Antibody swaps against a DUF6876 family protein

The target was a DUF6876 family protein from Burkholderiaceae, possibly a single domain of it: MQDKDTILRDLPNFTGTTHWYRIYPKVLLTDGTKYLADAADAYWLMDAVASHIMGREKVDSFAVVKLDVVGSAAVLTLDDGNGNVFASQDIPFTTFPLDEILVYCEWDGQRWTILLPSEH

The starting antibody Fv, numbered sequentially along its heavy (H:) and light (L:) chains, was: VH: EVQLVESGGGLVQPGGSLRLSCAASGFTINSHAIHWVRQAPGKGLEWVASIKQSVSSTSYADSVKGRFTISADTSKNTAYLQMNSLRAEDTAVYYCARVKVILFLSSSSGKPKDTSYWGQGTLVTVSS VL: DIQMTQSPSSLSASVGDRVTITCRASQSLLSAVAWYQQKPGKAPKLLIYSASNLQSGVPSRFSGSRSGTDFTLTISSLQPEDFATYYCQQQVYLPWTFGQGTKVEIK

The predicted pose of the binder on its target:
Amino acid sequence: MQDKDTILRDLPNFTGTTHWYRIYPKVLLTDGTKYLADAADAYWLMDAVASHIMGREKVDSFAVVKLDVVGSAAVLTLDDGNGNVFASQDIPFTTFPLDEILVYCEWDGQRWTILLPSEH
Amino acid sequence: EVQLVESGGGLVQPGGSLRLSCAASGFTINSHAIHWVRQAPGKGLEWVASIKQSVSSTSYADSVKGRFTISADTSKNTAYLQMNSLRAEDTAVYYCARVKVILFLSSSSGKPKDTSYWGQGTLVTVSS
Amino acid sequence: DIQMTQSPSSLSASVGDRVTITCRASQSLLSAVAWYQQKPGKAPKLLIYSASNLQSGVPSRFSGSRSGTDFTLTISSLQPEDFATYYCQQQVYLPWTFGQGTKVEIK
């Protein structure tokens, strides 16, 4: 796991993606979210997001994901981009190195992609 | 150095059309999101449209959907806002901007520089 | 759409005063709020990004903070050049939305 300052310095450099990384049959990561998962030991976060987003393509093609870390606990929320939260998950313990993270999910007709805001 | 220069503003009658240009220098427009933000006289800022040409992404405010079209010509390093069916409430100074959205930077070392660039604005007046 | 409710709409203050401008978001934005300064006839200038990070070249008398959905811009000792209108902006959701603005007048 990289330290917080290294991750915060590197994340803004992801302004688009050249590769897509499949973590489930219909869920991809970008260069930026692959970096986040590797650097923060945060594949658990990608898995949690995937578990909430699979099947949502029947209702919506976009989601906003927020992780808010307070002490060693966190709250994960997903909303539809219009203020309607459709999933919330309490995380009683995490070693996630950042105080917060925001990512987007987009459906392209075949797969969900989890991406950083700087990549959008 | 990064610069954005708007042009194409002027006086136009209701129902008319106008095309604004945003000429970019110091960076390649294709790989950056470009935004149009407008400000009616004496009023606040209102986002209008965005384009990121490298991923073929465009977005519009509801107030302009179906009437305005944002585009880019990478060979001229210029973004455009085609404004059709203009209304009096479209009267505003129109800015183009390149804004790098940085959400979670707290380290003093490695702080990003020059995260926001705006042009000087171009005035569009829609009046009989 | 995310509403950014900014207050006050205007204020008058003396040079040297501490000025506080607030902006309340209609839902959680984490820290994804920017503050801009705009002088008459000029484009907006970024002061603060990510709620509390000072943009390069901005005087240290400017600071930003967040408490939940409440965001605050503070000028610790107002200077004559700080006469301007200030806007908060959320950068999470499209459409991007701005506060209504706060006009700061020097007495």

All structures and binding outcomes here were computed, not measured.

The first design, H:Ile102Val + H:Phe104Trp + L:Ser31Arg, was a poorer predicted binder than the start. H:Val102 still rested on target Pro12 (target residues carry no prefix), and L:Arg31 replaced a side-chain hydrogen bond to Glu100 with a salt bridge. In CDR-H3, the larger H:Trp104 kept Leu8 but traded Glu100 and Ile101 for Arg9. The new charge pair may not have made up for the lost packing.

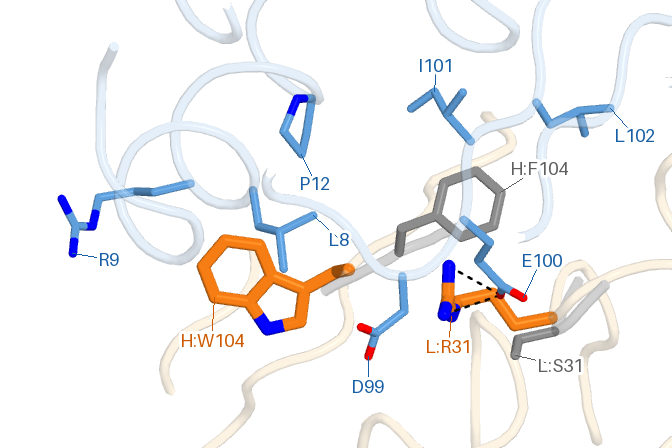
H:Phe104Trp and L:Ser31Arg near Leu8, Arg9, Glu100 and Ile101, with old side chains gray, new ones orange and target residues blue. Throughout, dashed lines are the polar contacts of just the one model drawn; only those that persist from model to model count as bonds in the text.

H:Ser31Asn alone came out ahead in the prediction and became the running best. This CDR-H1 serine had made no steady contact, and the asparagine only grazed Thr15. Elsewhere, H:Ser107 and H:Ser109 gained hydrogen bonds to the helical Asp5, so the benefit may have been indirect.

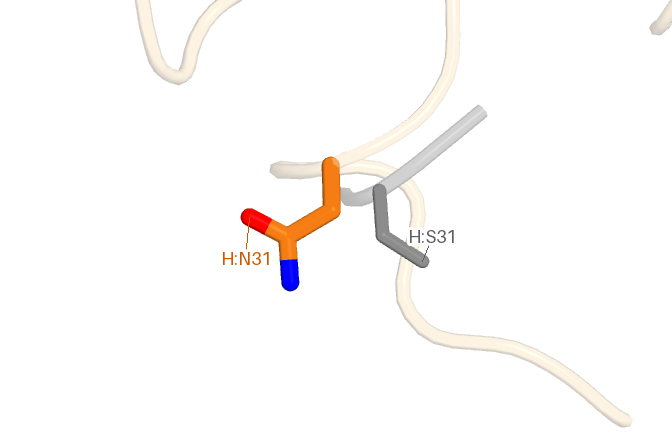
H:Ser31Asn, with no target residue close enough to draw.

H:Ser54Lys + L:Gln27Thr + L:Leu94Pro came out behind in the prediction. H:Lys54 found no partner, but L:Thr27 settled against Gly83, and L:Pro94 packed on Phe62, Tyr104 and His120, where leucine had made no steady contact. Meanwhile, H:Ser107 lost its hold on the Asp5 backbone, Leu8 and Arg9, which perhaps offset those gains.

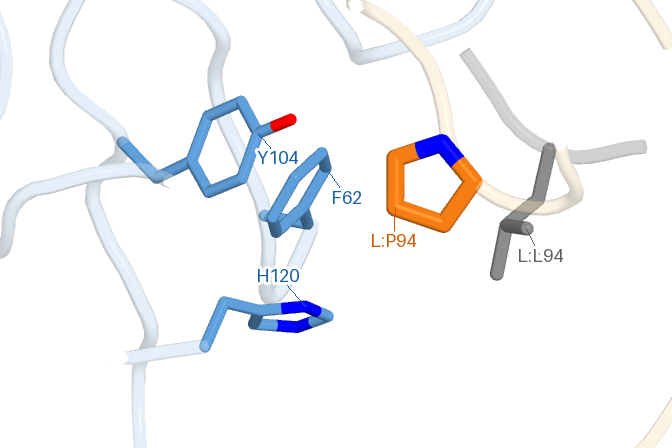
L:Leu94Pro beside Phe62, Tyr104 and His120.

H:Lys100Tyr + H:Ser108Ile + H:Gly110Leu + L:Ser28Gly was predicted to be strongly deleterious. H:Tyr100 and H:Leu110 added packing on Thr15 and Arg9, and L:Gly28 kept the backbone hydrogen bond to Lys66. H:Ile108, however, merely leaned on Asp5, where serine had hydrogen bonded. Putting hydrocarbon against a carboxylate was one plausible cost.

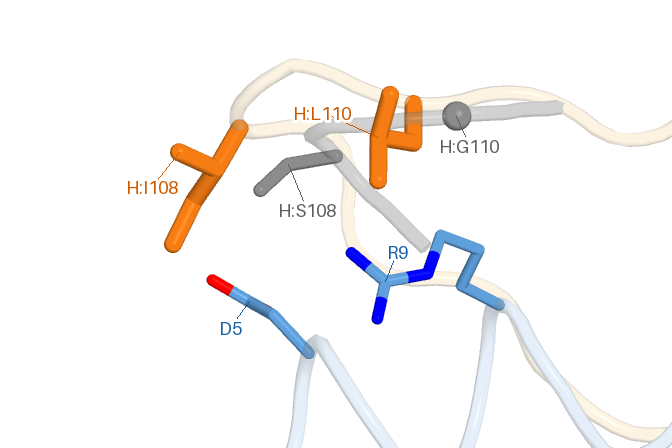
H:Ser108Ile and H:Gly110Leu near Asp5 and Arg9.

With H:Leu105Ala + L:Leu30Asn + L:Tyr93Val, the design fell far behind in the prediction. No reliable pose emerged, leaving only the old contacts to read. H:Leu105 had been peripheral, but L:Leu30 had lain across Lys66, Asp68, Glu100 and Leu102, and L:Tyr93 had hydrogen bonded to Lys66 and Asp79. Changing both probably undermined the light chain's grip on the target's strands.

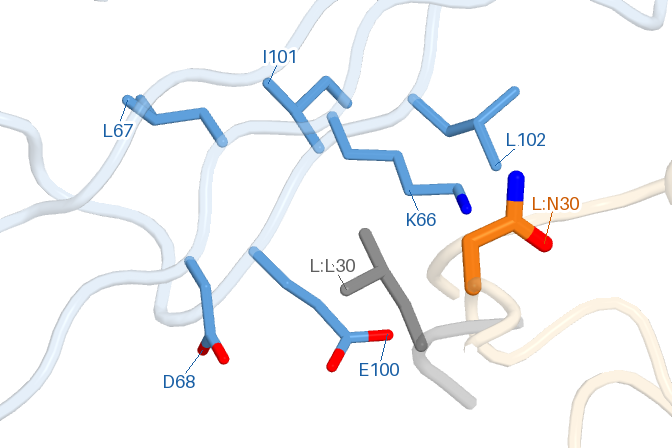
L:Leu30Asn laid onto the earlier pose, near Lys66, Asp68, Glu100 and Leu102.

H:Ser109Met + L:Ser28Pro + L:Leu30Tyr gave a much poorer predicted binder. Its placement on the target was uncertain. Methionine lacks the hydroxyl that H:Ser109 had offered Asp5, proline restricts a backbone that had bonded to Lys66, and tyrosine may have crowded the site of L:Leu30. Any of these could have mattered.

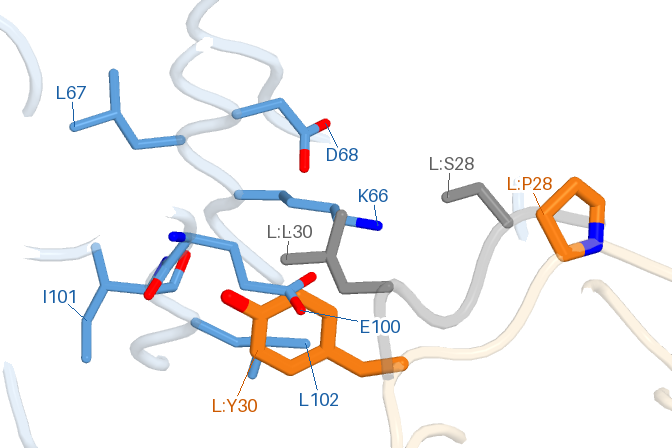
L:Leu30Tyr and L:Ser28Pro near Lys66, Asp68 and Glu100.

The prediction put H:Ser107Leu + L:Val92Ile + L:Tyr93Ser far behind the running best. Again no pose could be trusted. The swaps removed the H:Ser107 hydroxyl that had bonded to Asp5, enlarged the valine lying on Leu102, and stripped away the ring that had covered Val64, Asp79 and Gly81.

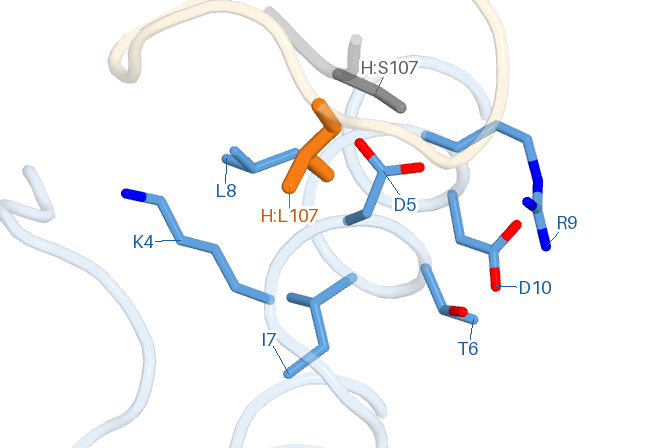
H:Ser107Leu laid onto the earlier pose, near Asp5, Leu8 and Arg9.

H:Ser107Leu + L:Ser28Gly + L:Tyr93Phe was also predicted to be highly deleterious, and yielded no dependable pose. Phenylalanine retains the ring but lacks the hydroxyl for bonding to Lys66 and Asp79. That loss was a reasonable suspect, although H:Ser107Leu was shared with the previous design.

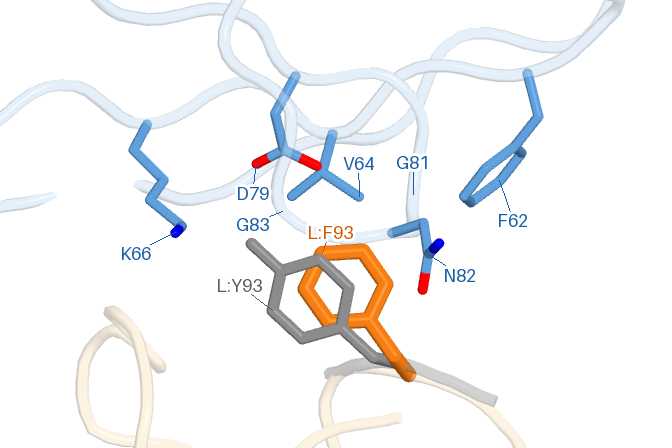
L:Tyr93Phe laid onto the earlier pose, near Val64, Lys66, Asp79 and Gly81.

H:Asn31Glu + H:Leu105Lys + H:Ser109Pro made a poorer predicted binder. The new charges formed no salt bridges, only brushing Thr15 and Leu8. H:Pro109, with neither a hydroxyl nor a backbone NH, lost serine's hydrogen bonds to Asp5, and the neighboring serines loosened their hold on that helix too.

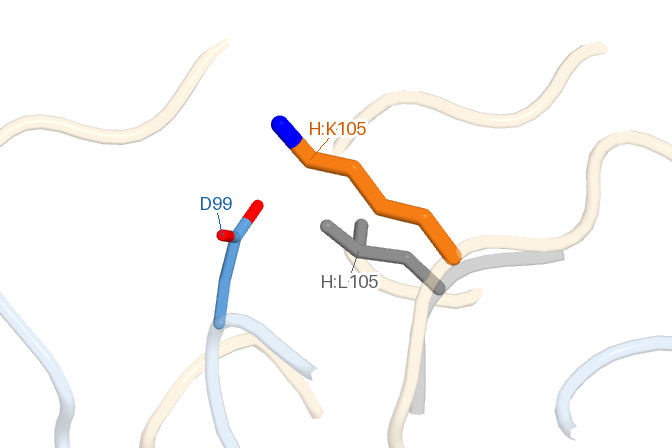
H:Leu105Lys near Asp99.

H:Ala33Asn + H:Ser54Lys + L:Gln27Thr + L:Leu94Pro was predicted to be beneficial, and all four swaps joined the running best. L:Thr27 packed on Gly83, while H:Lys54 lightly touched Gly16 and L:Pro94 skimmed Tyr104 and His120. These three swaps had fallen behind in the third design, so the difference lay in H:Ala33Asn. Alanine had made no steady contact, whereas the asparagine hydrogen bonded to the backbone of the terminal His120, plausibly anchoring CDR-H1. H:Ser107 lost its bonds to Asp5 as H:Ser106 gained one, suggesting that this contact could be rearranged.

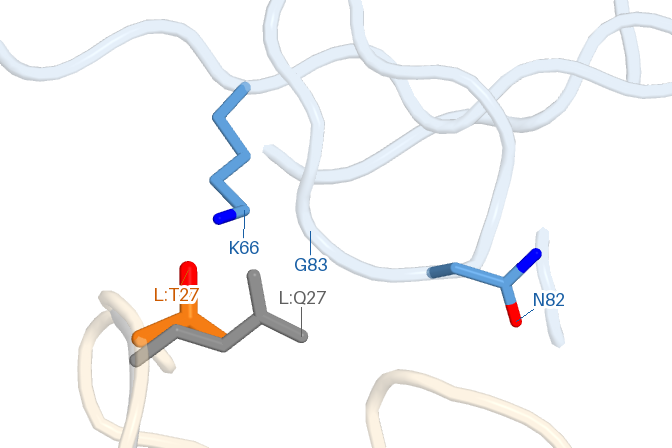
L:Gln27Thr beside Lys66, Asn82 and Gly83.

H:Ser108Ile + H:Ser109Thr + L:Leu30Ile came out far behind in the prediction. Both heavy-chain positions lost touch with the target, giving up the H:Ser108 hydrogen bond to Asp5. L:Ile30 kept Glu100 but no longer reached Lys66 or Asp68, and L:Ser31 lost its backbone bond to Glu100. Isoleucine branches nearer the backbone than leucine, so shape may have mattered as well as hydrophobicity.

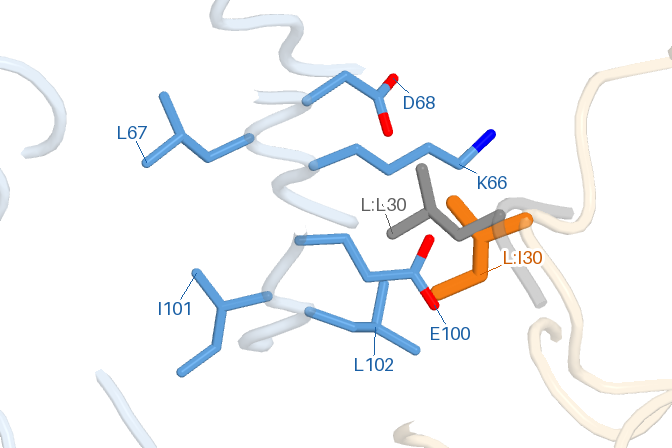
L:Leu30Ile near Lys66, Asp68 and Glu100.

On its own, L:Val92Pro was predicted to be deleterious. Proline preserved valine's packing on Leu102 and its backbone hydrogen bond to Tyr104, but the adjacent L:Tyr93 lost packing on Lys66 and Gly83. A stiffer CDR-L3 may have displaced the tyrosine, though these small changes did not fully explain the result.

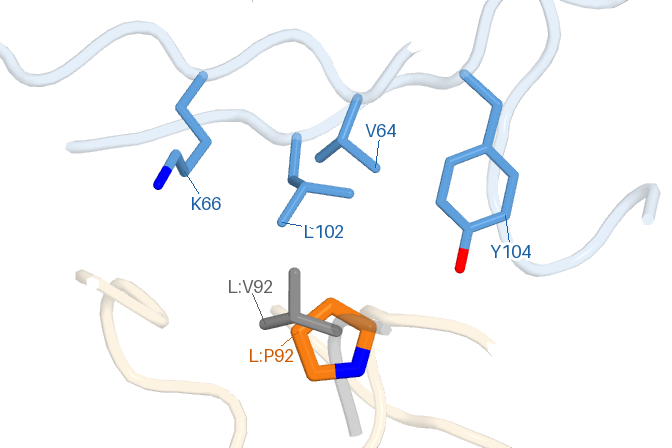
L:Val92Pro near Leu102 and Tyr104.

H:Ser57Ala + H:Phe104Tyr + H:Leu105Tyr + H:Ser108Thr trailed the running best in the prediction. H:Tyr104 kept Ile101, traded Glu100 for Leu8 and Leu11, and bonded to the Leu102 backbone, while H:Tyr105 stayed peripheral. H:Ala57 lost a faint touch on His120, and H:Thr108 gave up the hydrogen bond to Asp5. The contacts singled out no cause.

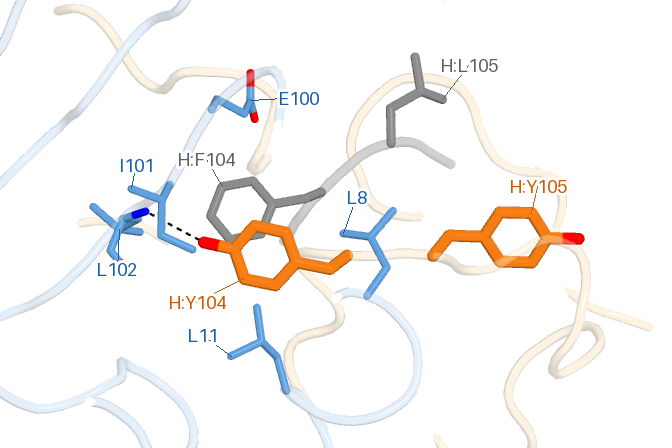
H:Phe104Tyr and H:Leu105Tyr near Leu8, Leu11, Ile101 and Leu102.

H:Phe104Gly + H:Lys113Thr + L:Pro95Ser was a better predicted binder and became the running best. H:Gly104 gave up the ring's packing on Glu100, Ile101 and Leu102 and only grazed Leu8, but H:Leu103 lay against that same stretch. The other two positions made no steady contact before or after, though L:Pro94 now packed on Phe62. The loops may have settled more comfortably, but no single swap could be credited.

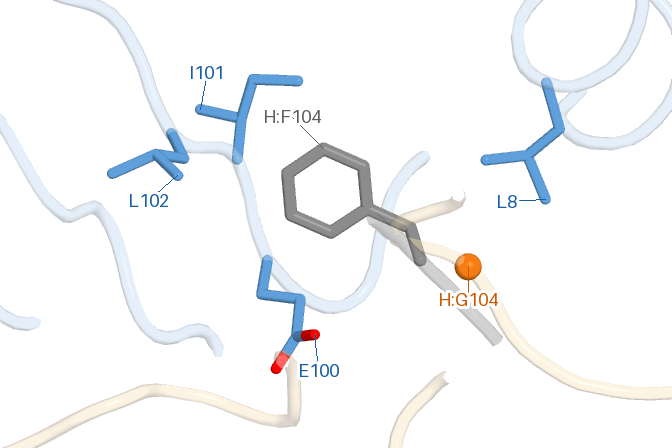
H:Phe104Gly near Leu8, Glu100, Ile101 and Leu102.

H:Asn33Ser + H:Thr113Lys + L:Thr27Gln + L:Pro94Leu was a far poorer predicted binder. The pose shifted. H:Ser33 bonded to His120 itself instead of its backbone, L:Leu94 missed Tyr104, L:Gln27 only skimmed Lys66 and Gly83, and H:Lys113 touched nothing. H:Lys52 gained a salt bridge to Glu106 but lost its bonds to the Thr15 and Ser118 backbones, and H:Lys54 let go of Thr15. The salt bridge seemed a poor exchange for that network.

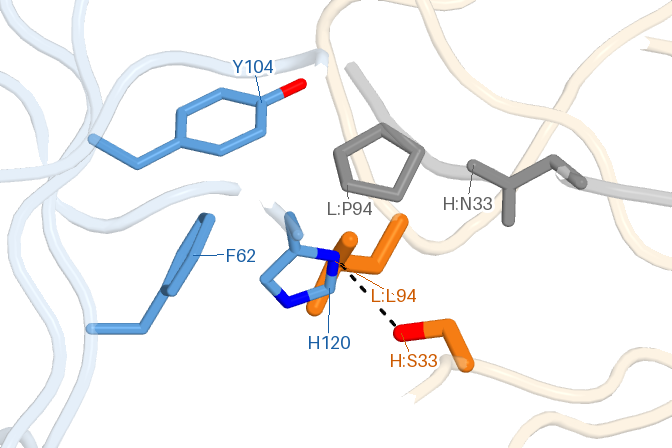
L:Pro94Leu and H:Asn33Ser near Phe62, Tyr104 and His120.

The single swap L:Tyr93Leu came out far behind in the prediction. Leucine still packed on Val64 and Gly81 but lost the hydrogen bonds to Lys66 and Asp79, along with the packing on Asp79. Hydrophobic contact alone was apparently insufficient. This fitted the earlier valine, serine and phenylalanine designs, none of which could put a hydroxyl at the tip of a ring.

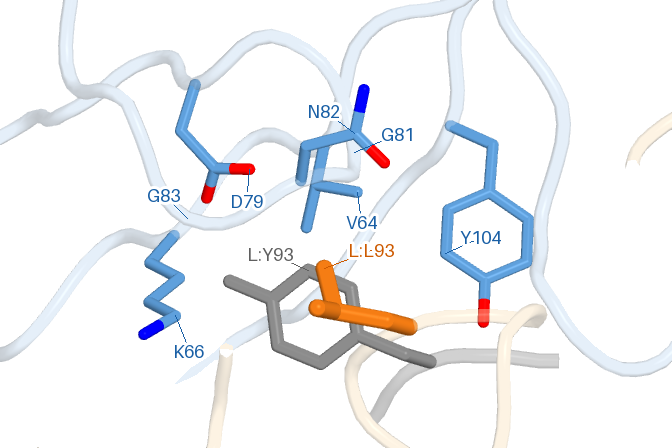
L:Tyr93Leu near Val64, Lys66, Asp79 and Gly81.

The best design overall was the fourteenth, a far better predicted binder than the start, with a confidently modelled interface. It carried H:Ser31Asn + H:Ala33Asn + H:Ser54Lys + H:Phe104Gly + H:Lys113Thr + L:Gln27Thr + L:Leu94Pro + L:Pro95Ser.

Its sequence was: VH: EVQLVESGGGLVQPGGSLRLSCAASGFTINNHNIHWVRQAPGKGLEWVASIKQKVSSTSYADSVKGRFTISADTSKNTAYLQMNSLRAEDTAVYYCARVKVILGLSSSSGKPTDTSYWGQGTLVTVSS VL: DIQMTQSPSSLSASVGDRVTITCRASTSLLSAVAWYQQKPGKAPKLLIYSASNLQSGVPSRFSGSRSGTDFTLTISSLQPEDFATYYCQQQVYPSWTFGQGTKVEIK

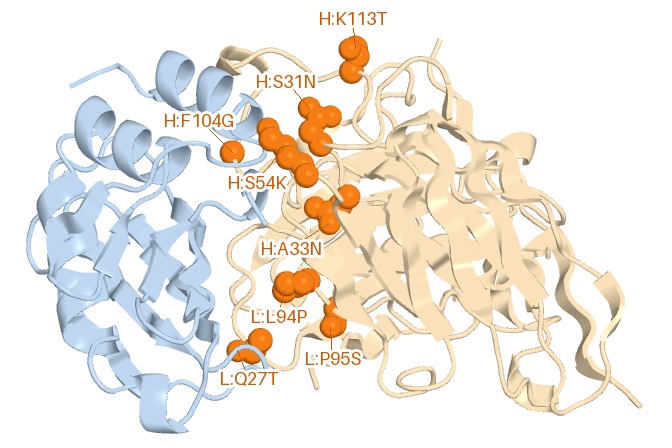
The whole final complex, target pale blue and binder pale orange, with side chains that differ from the start as orange spheres.

On the target's strands, the predictions favored tyrosine at L:93, with its ring on Val64 and its hydroxyl toward Lys66 and Asp79, and valine at L:92 against Leu102. They favored leucine at L:30 across Lys66, Asp68 and Glu100, supported by hydrogen bonds from L:Ser28 and L:Ser31 and salt bridges from L:Arg66. Around His120 and Thr15, they favored hydrogen-bond donors: H:Asn33, H:Lys52 and H:Lys54. Aliphatic H:Ile102 and H:Leu103 covered Pro12 and the Glu100 to Leu102 stretch, while compact L:Thr27 and L:Pro94 filled out the edges, though these two came out ahead only alongside H:Asn33. No ring was needed at H:104.

The clearest swaps to avoid, as predicted, were leucine at L:93 and proline at L:92. Designs that replaced L:Leu30, enlarged H:Phe104, or put bulkier residues in place of the CDR-H3 serines near Asp5 also fell behind, but always with other swaps present.